Researcher: The target is a TraR/DksA family transcriptional regulator from Kribbella, and the site is a helical surface mixing charged, polar and hydrophobic residues. The binder is a nanobody, numbered sequentially rather than by an antibody scheme.

Target: MTTDVGRTQHASEPEARQRLEHERNSRLTQLRAIEDGAPHTEDELQPAHTASIQRVLEEIDSAGQRLAHGSYGTCKRCRRAVPVERLEILPYVALCVACQERAI

Starting nanobody: QVQLVESGGSLVQPGGSLRLSCAASGRTGSILSVGWFRQAPGKEREFVAAIKLIGGTTNYADSAKGRFTLSRDNTKNTVYLQMNSLKPDDTAVYYCAAAERALLRFAEEDIAYWGQGTQVTVSS

Structure prediction before any mutation:
């Protein structure tokens, strides 16, 4: 019996929270490294790179809210379950593959 | 390592308007949301409004909806609270608050930095 069978329909809430915090800590580390890379240069934040990291952090925090409210793992557009394997790779994703492709 | 400086608190008459400002300085890169709390004498501090710095999404407490507007300066380091149709019940010390999470409704435990507070008094 595999661990996927033991997970039933969605990743457990503690596992999902752990994955989201891991992703969050990784992005915060990147952001701090950018801020520390030129500590004496007043304007040396790289605005586009910083904004990209901040956008991912926003998506992570939004996924945490979905977890707290019980809607994590459900596609925001079609309301079907997002596959567990997709959430294991991209724990902050809000859409299933089909809806993500349609939104592009 | 972030400082928040509020300004704009004043005495105004009922029905009046006031704009509060919150300027952030220091290592602000990890600040993802900014909001306002207020505390009336003898009461607990309560959430008023918040804005996500990415995307600009806002949320207002029921007591503020329709009367208060939260906005951000395009220079990215200042957030404003425009307060219209002020009532005596709006009298409080208003605190700017910043979070290292992109949240629209804060508990005080979510707040990484607080401002010193600015007094708003609505009285005839």
């Amino acid at each position: 019996m595999t661990t996927d069978v033991g997970r039933t329909q969605h990743a457990s809430e503690p596992e999902a929270r752990q994955r989201l915090e891991h992703e969050r800590n990784s992005r915060l580390t990147q952001l701090r490294a950018i801020e520390d890379g030129a500590p004496h240069t007043e304007d040396e934040l790289q605005p586009a790179h910083t904004a990209s990291i901040q956008r991912v952090l926003e998506e992570i925090d939004s996924a945490g809210q979905r977890l707290a409210h019980g809607s994590y793992g459900t596609c925001k557009r079609c309301r079907r379950a997002v596959p567990v394997e997709r959430l294991e790779i991209l724990p902050y994703v809000a859409l299933c593959v089909a809806c993500q492709e349609r939104a592009i | 390592q972030v400082q928040l400086v509020e300004s704009g608190g004043s005495l105004v008459q009922p029905g009046g308007s006031l704009r509060l400002s919150c300027a952030a300085s220091g290592r602000t890169g990890s600040i993802l949301s900014v909001g306002w709390f207020r505390q009336a004498p003898g009461k607990e501090r309560e959430f008023v409004a918040a804005i996500k710095l990415i995307g600009g999404t806002t949320n207002y407490a029921d007591s503020a909806k329709g009367r208060f507007t939260l906005s951000r300066d395009n220079t990215k380091n200042t957030v404003y609270l425009q307060m219209n149709s002020l009532k005596p019940d709006d009298t409080a010390v208003y605190y700017c608050a910043a979070a290292e999470r992109a949240l629209l409704r804060f508990a005080e435990e979510d707040i990484a930095y607080w401002g010193q507070g600015t007094q708003v008094t609505v009285s005839s």

How do they meet?

Modeller: Every structure and binding effect here is computed, not measured. In the nanobody's CDR1 loop, Arg27, Gly29 and Leu32 meet the target around Glu35 and Gln54. In CDR2, Lys52 and Ile54 lie along the target helix from Gln54 to Ser62. In CDR3, Glu100, Arg101 and Ala102 sit around target Arg24 and Asp61. Each step is compared with the best design so far.

Researcher: Should I prioritize L32Y+I54L when choosing which binders to make?

Modeller: No, predicted binding falls sharply. Binder Leu32 rests against target Gln54 and Leu57, and binder Ile54 against target Gln54 and Arg55. The variant cannot be placed reliably. The larger ring or the shifted branching may spoil the fit, but this step cannot separate them.

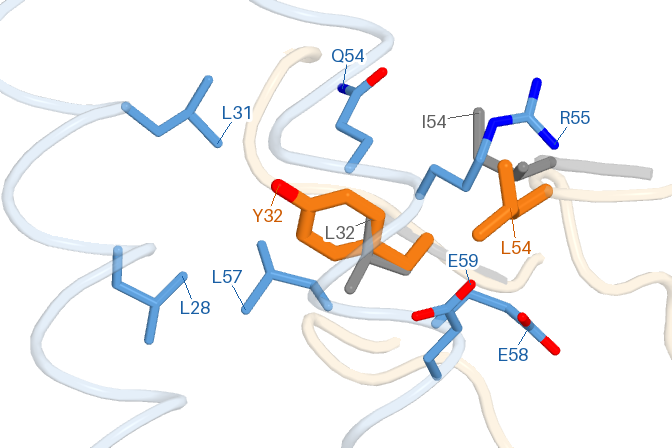
L32Y+I54L overlaid on the earlier pose near target Gln54, Arg55 and Leu57, with old side chains gray, new ones orange and target residues blue. Here and below, any dashes link polar atoms that lie close in one sampled model; some don't hold up in repeat predictions, and the text doesn't count them.

Researcher: Could E100K weaken the interaction with the target?

Modeller: Unlikely; it is predicted to stay similar. Binder residue 100 hydrogen-bonds to target Arg24 through its backbone either way, which may be why reversing the charge matters little. Glu100 stays.

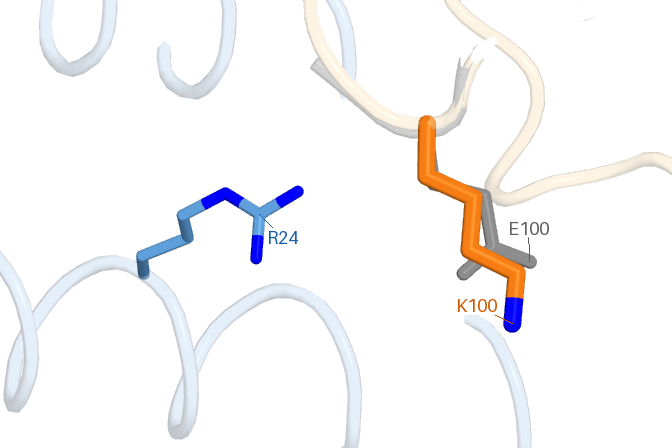
E100K beside target Arg24.

Researcher: Would R27Y+R101F bind weaker than the best design so far, or stronger?

Modeller: Much weaker, by the prediction. Binder Arg27 forms a salt bridge with target Asp36, and binder Arg101 pairs with target Glu21 and Asp61. Neutral rings cannot replace those charge pairs, a plausible reason that no dependable pose emerges.

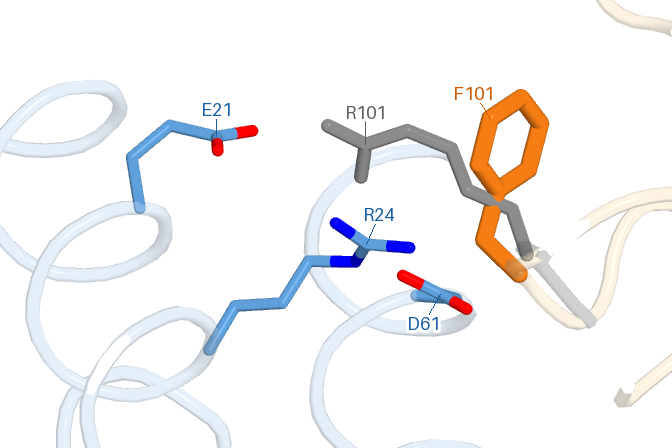
R101F overlaid on the earlier pose near target Glu21, Arg24 and Asp61.

Researcher: Should I prioritize L32W?

Modeller: No, computed binding drops steeply, and the placement becomes uncertain. Binder Leu32 fits against target Gln54 and Leu57, where tryptophan is probably too bulky. That would also fit the earlier variant containing tyrosine here.

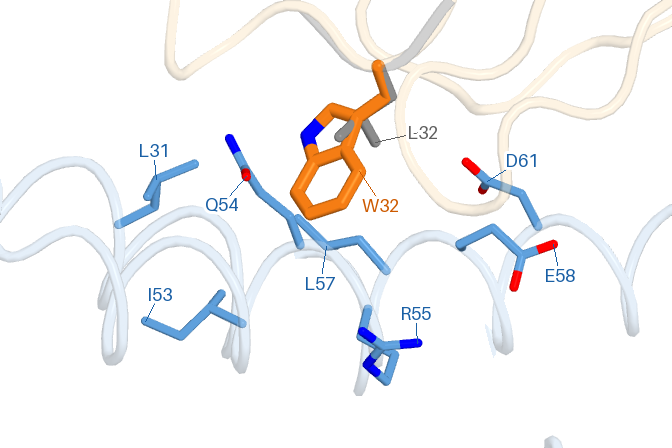
L32W overlaid on the earlier pose near target Leu31, Gln54 and Leu57.

Researcher: Could R101Y weaken the interaction?

Modeller: Yes, the prediction is weaker binding. Tyrosine can hydrogen-bond but lacks the charge that binder Arg101 offers target Glu21 and Asp61. That loss is a likely cause, though the new contacts are too uncertain to describe.

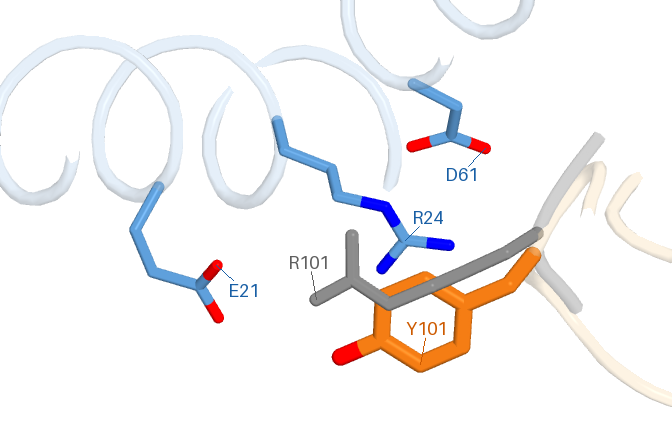
R101Y with target Glu21, Arg24 and Asp61.

Researcher: Would R101W bind weaker or stronger?

Modeller: Weaker, as modelled, with no trustworthy pose. Binder Arg101 also lies against target Arg24, despite their like charges. Tryptophan would remove that repulsion and could in principle stack there, but this apparently does not repay the lost salt bridges.

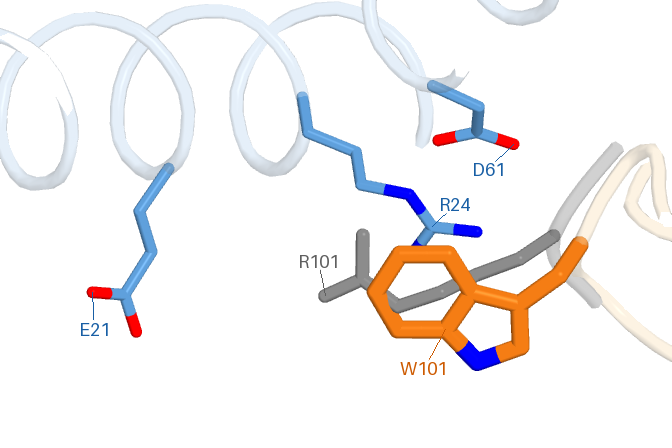
R101W with target Glu21, Arg24 and Asp61.

Researcher: Is R27Y alone worth prioritizing?

Modeller: No, expected binding falls a long way. Binder Arg27 leans on target Glu35 and pairs with Asp36, whereas the tyrosine variant has no clear placement. This acidic patch seems to want a positive partner, even with binder Arg101 intact.

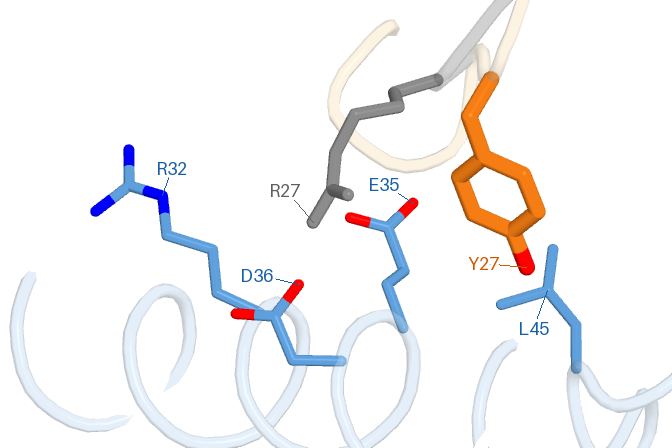
R27Y overlaid on the earlier pose near target Arg32, Glu35 and Asp36.

Researcher: Could A102G weaken the interaction?

Modeller: Unlikely; computed binding is about level. Glycine loses binder Ala102's packing against target Glu58 and Asp61 but keeps the backbone hydrogen bond to Asp61. Binder Arg27 also comes near the like charge of target Arg32. The methyl group seems dispensable, but with nothing gained, Ala102 stays.

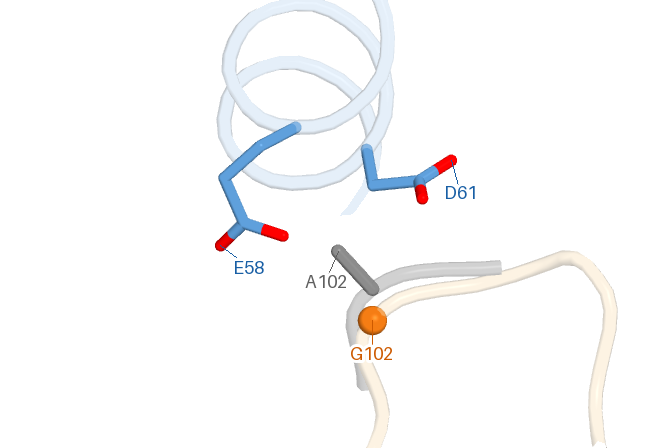
A102G beside target Glu58 and Asp61.

Researcher: Would R101K bind weaker or stronger?

Modeller: Weaker is the prediction, and its pose is unresolved. Lysine keeps the charge, so charge alone appears insufficient. Arginine's longer reach and broad guanidinium group may be what lets it span target Glu21 and Asp61.

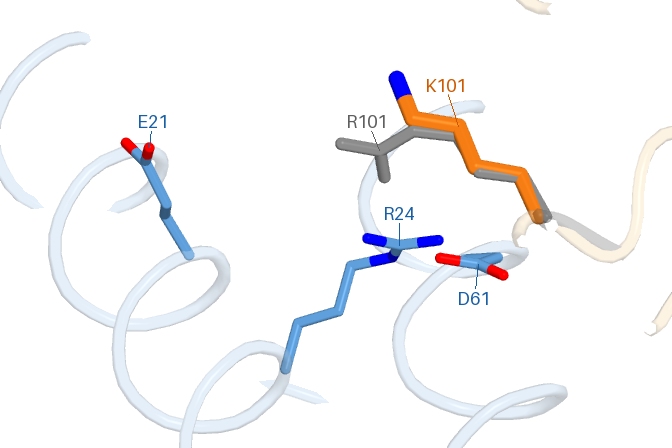
R101K with target Glu21, Arg24 and Asp61.

Researcher: Should I prioritize I54D?

Modeller: No, modelled binding is far poorer. Binder Ile54 lies against target Gln54 and Arg55, while the variant gives no reliable contacts. Aspartate offers less nonpolar surface and might be repelled by nearby target Glu58. The starting nanobody remains the best design so far.

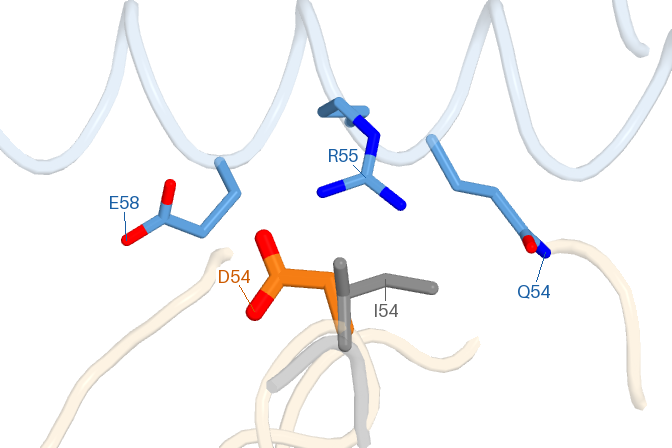
I54D overlaid on the earlier pose near target Gln54, Arg55 and Glu58.

Researcher: Could G29L weaken the interaction?

Modeller: Unlikely; it is predicted to strengthen it. Binder Gly29 offers only backbone hydrogen bonds to target Glu35 and Gln54. Leucine keeps them and settles against target Leu31, Ile34, Glu35 and Thr50. Covering that partly hydrophobic patch probably explains the gain, and G29L is carried forward.

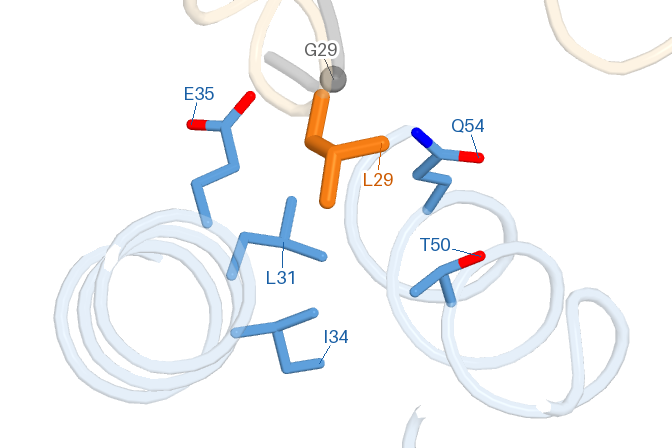
G29L among target Leu31, Ile34, Glu35, Thr50 and Gln54.

Researcher: Would adding I54R make binding weaker or stronger?

Modeller: Probably neither; the predictions are roughly equal. Like isoleucine in this design, arginine touches target Gln54, Arg55 and Glu58. It adds a salt bridge to Glu58 but sits near positive Arg55, and binder Lys52 loses its hydrogen bond to target Ser62. These effects may cancel, and the change is not kept.

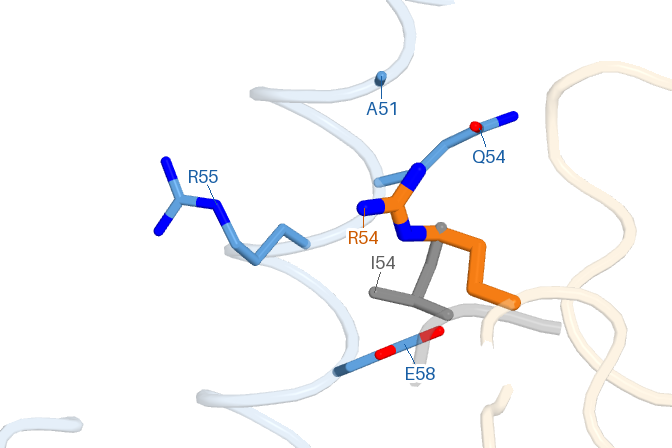
I54R beside target Gln54, Arg55 and Glu58.

Researcher: Should I prioritize A102H?

Modeller: No, predicted binding falls heavily. Histidine retains alanine's contacts with target Glu58 and Asp61, but CDR2 suffers. Binder Lys52 loses its salt bridge to target Glu58 and its hydrogen bond to Ser62, while binder Ile54 leaves target Arg55. The larger ring may push the neighboring loop out of position.

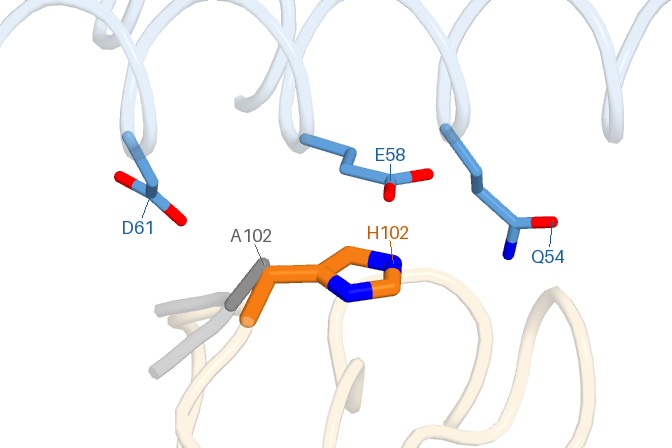
A102H beside target Gln54, Glu58 and Asp61.

Researcher: Could G55S+T57D weaken the interaction?

Modeller: Unlikely; computed binding improves. Binder Gly55 has no lasting target contact, whereas serine hydrogen-bonds to target Glu58 through both backbone and side chain. Binder Lys52 gives up its salt bridge to that glutamate, and binder residue 57 makes no consistent contact before or after. Serine looks the likelier contributor, but neither change is tested alone. Both are carried forward.

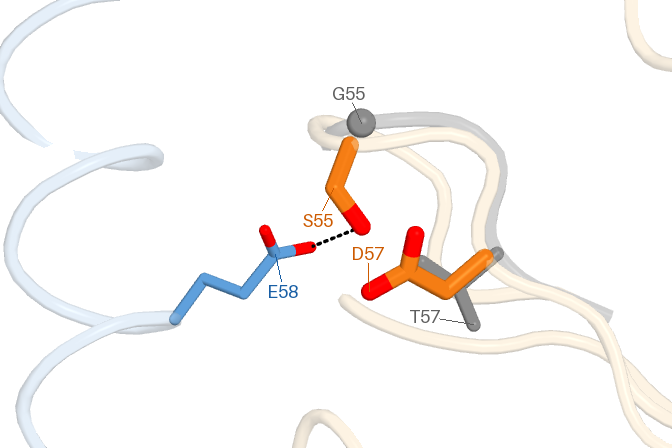
G55S+T57D with target Glu58.

Researcher: Would A107E bind weaker than that design, or stronger?

Modeller: Probably neither; they are modelled as about equal. Neither alanine nor glutamate at binder position 107 engages the target steadily, so the added charge presumably has little to act on. Ala107 stays.

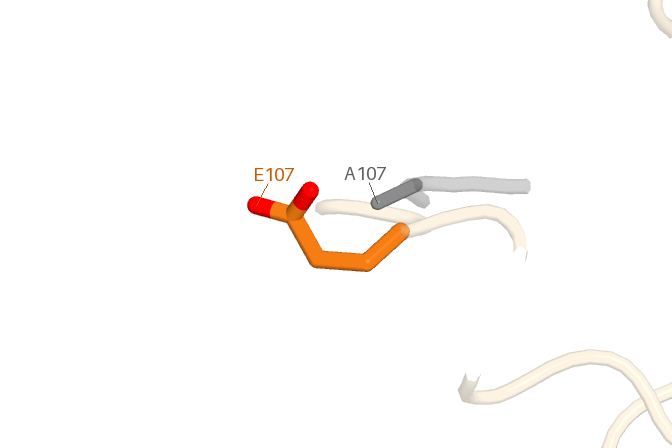
A107E, with no target residue close enough to draw.

Researcher: Should I prioritize I54V+R105H?

Modeller: There is no particular reason to; expected binding is essentially unchanged. Binder Val54 preserves the packing against target Gln54 and Arg55, and rests on Glu58 while losing a backbone hydrogen bond to it. Its isoleucine-like branching may suffice. Binder residue 105 has no persistent target contact in either form. Neither change is kept.

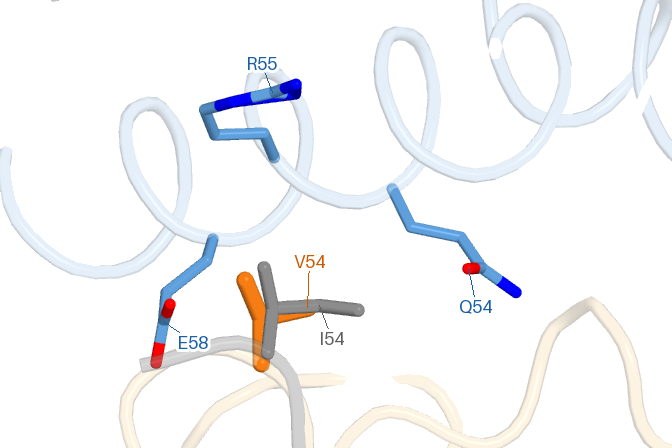
I54V beside target Gln54, Arg55 and Glu58.

Researcher: Which design is best overall?

Modeller: The one carrying G29L+G55S+T57D. Its predicted binding is far better than the starting nanobody's, with moderate confidence in the interface.

Final nanobody: QVQLVESGGSLVQPGGSLRLSCAASGRTLSILSVGWFRQAPGKEREFVAAIKLISGDTNYADSAKGRFTLSRDNTKNTVYLQMNSLKPDDTAVYYCAAAERALLRFAEEDIAYWGQGTQVTVSS

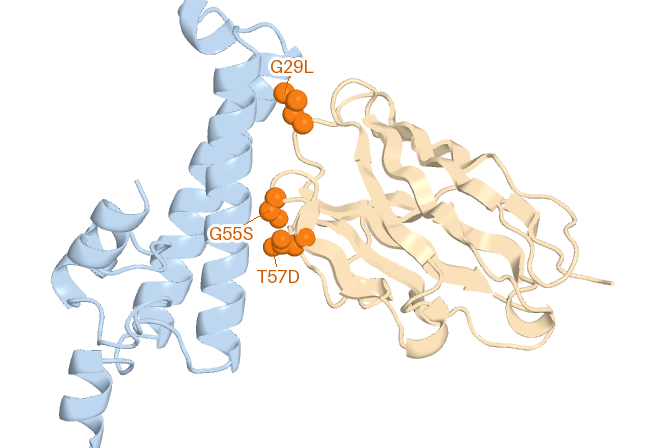
The final complex, with the target pale blue, the binder pale orange and side chains that differ from the start as orange spheres.

Researcher: What does this target want from a binder?

Modeller: The predictions favor arginines facing its acidic patches: binder Arg27 at target Glu35 and Asp36, and binder Arg101 at target Glu21 and Asp61. Between them, they favor aliphatic side chains: binder Leu29 against target Leu31 and Glu35, binder Leu32 against target Gln54 and Leu57, and binder Ile54 against target Gln54 and Arg55. Arginine or valine also appears tolerated at binder position 54.

They also favor a small residue at binder position 102, with its backbone bonded to target Asp61. Binder Ser55, favored together with Asp57, supplies hydrogen bonds to target Glu58, while binder Lys52 reaches target Ser62. On the binder, the predictions argue against tyrosine at 27, large aromatics at 32, aspartate at 54, aromatics or lysine at 101, and histidine at 102.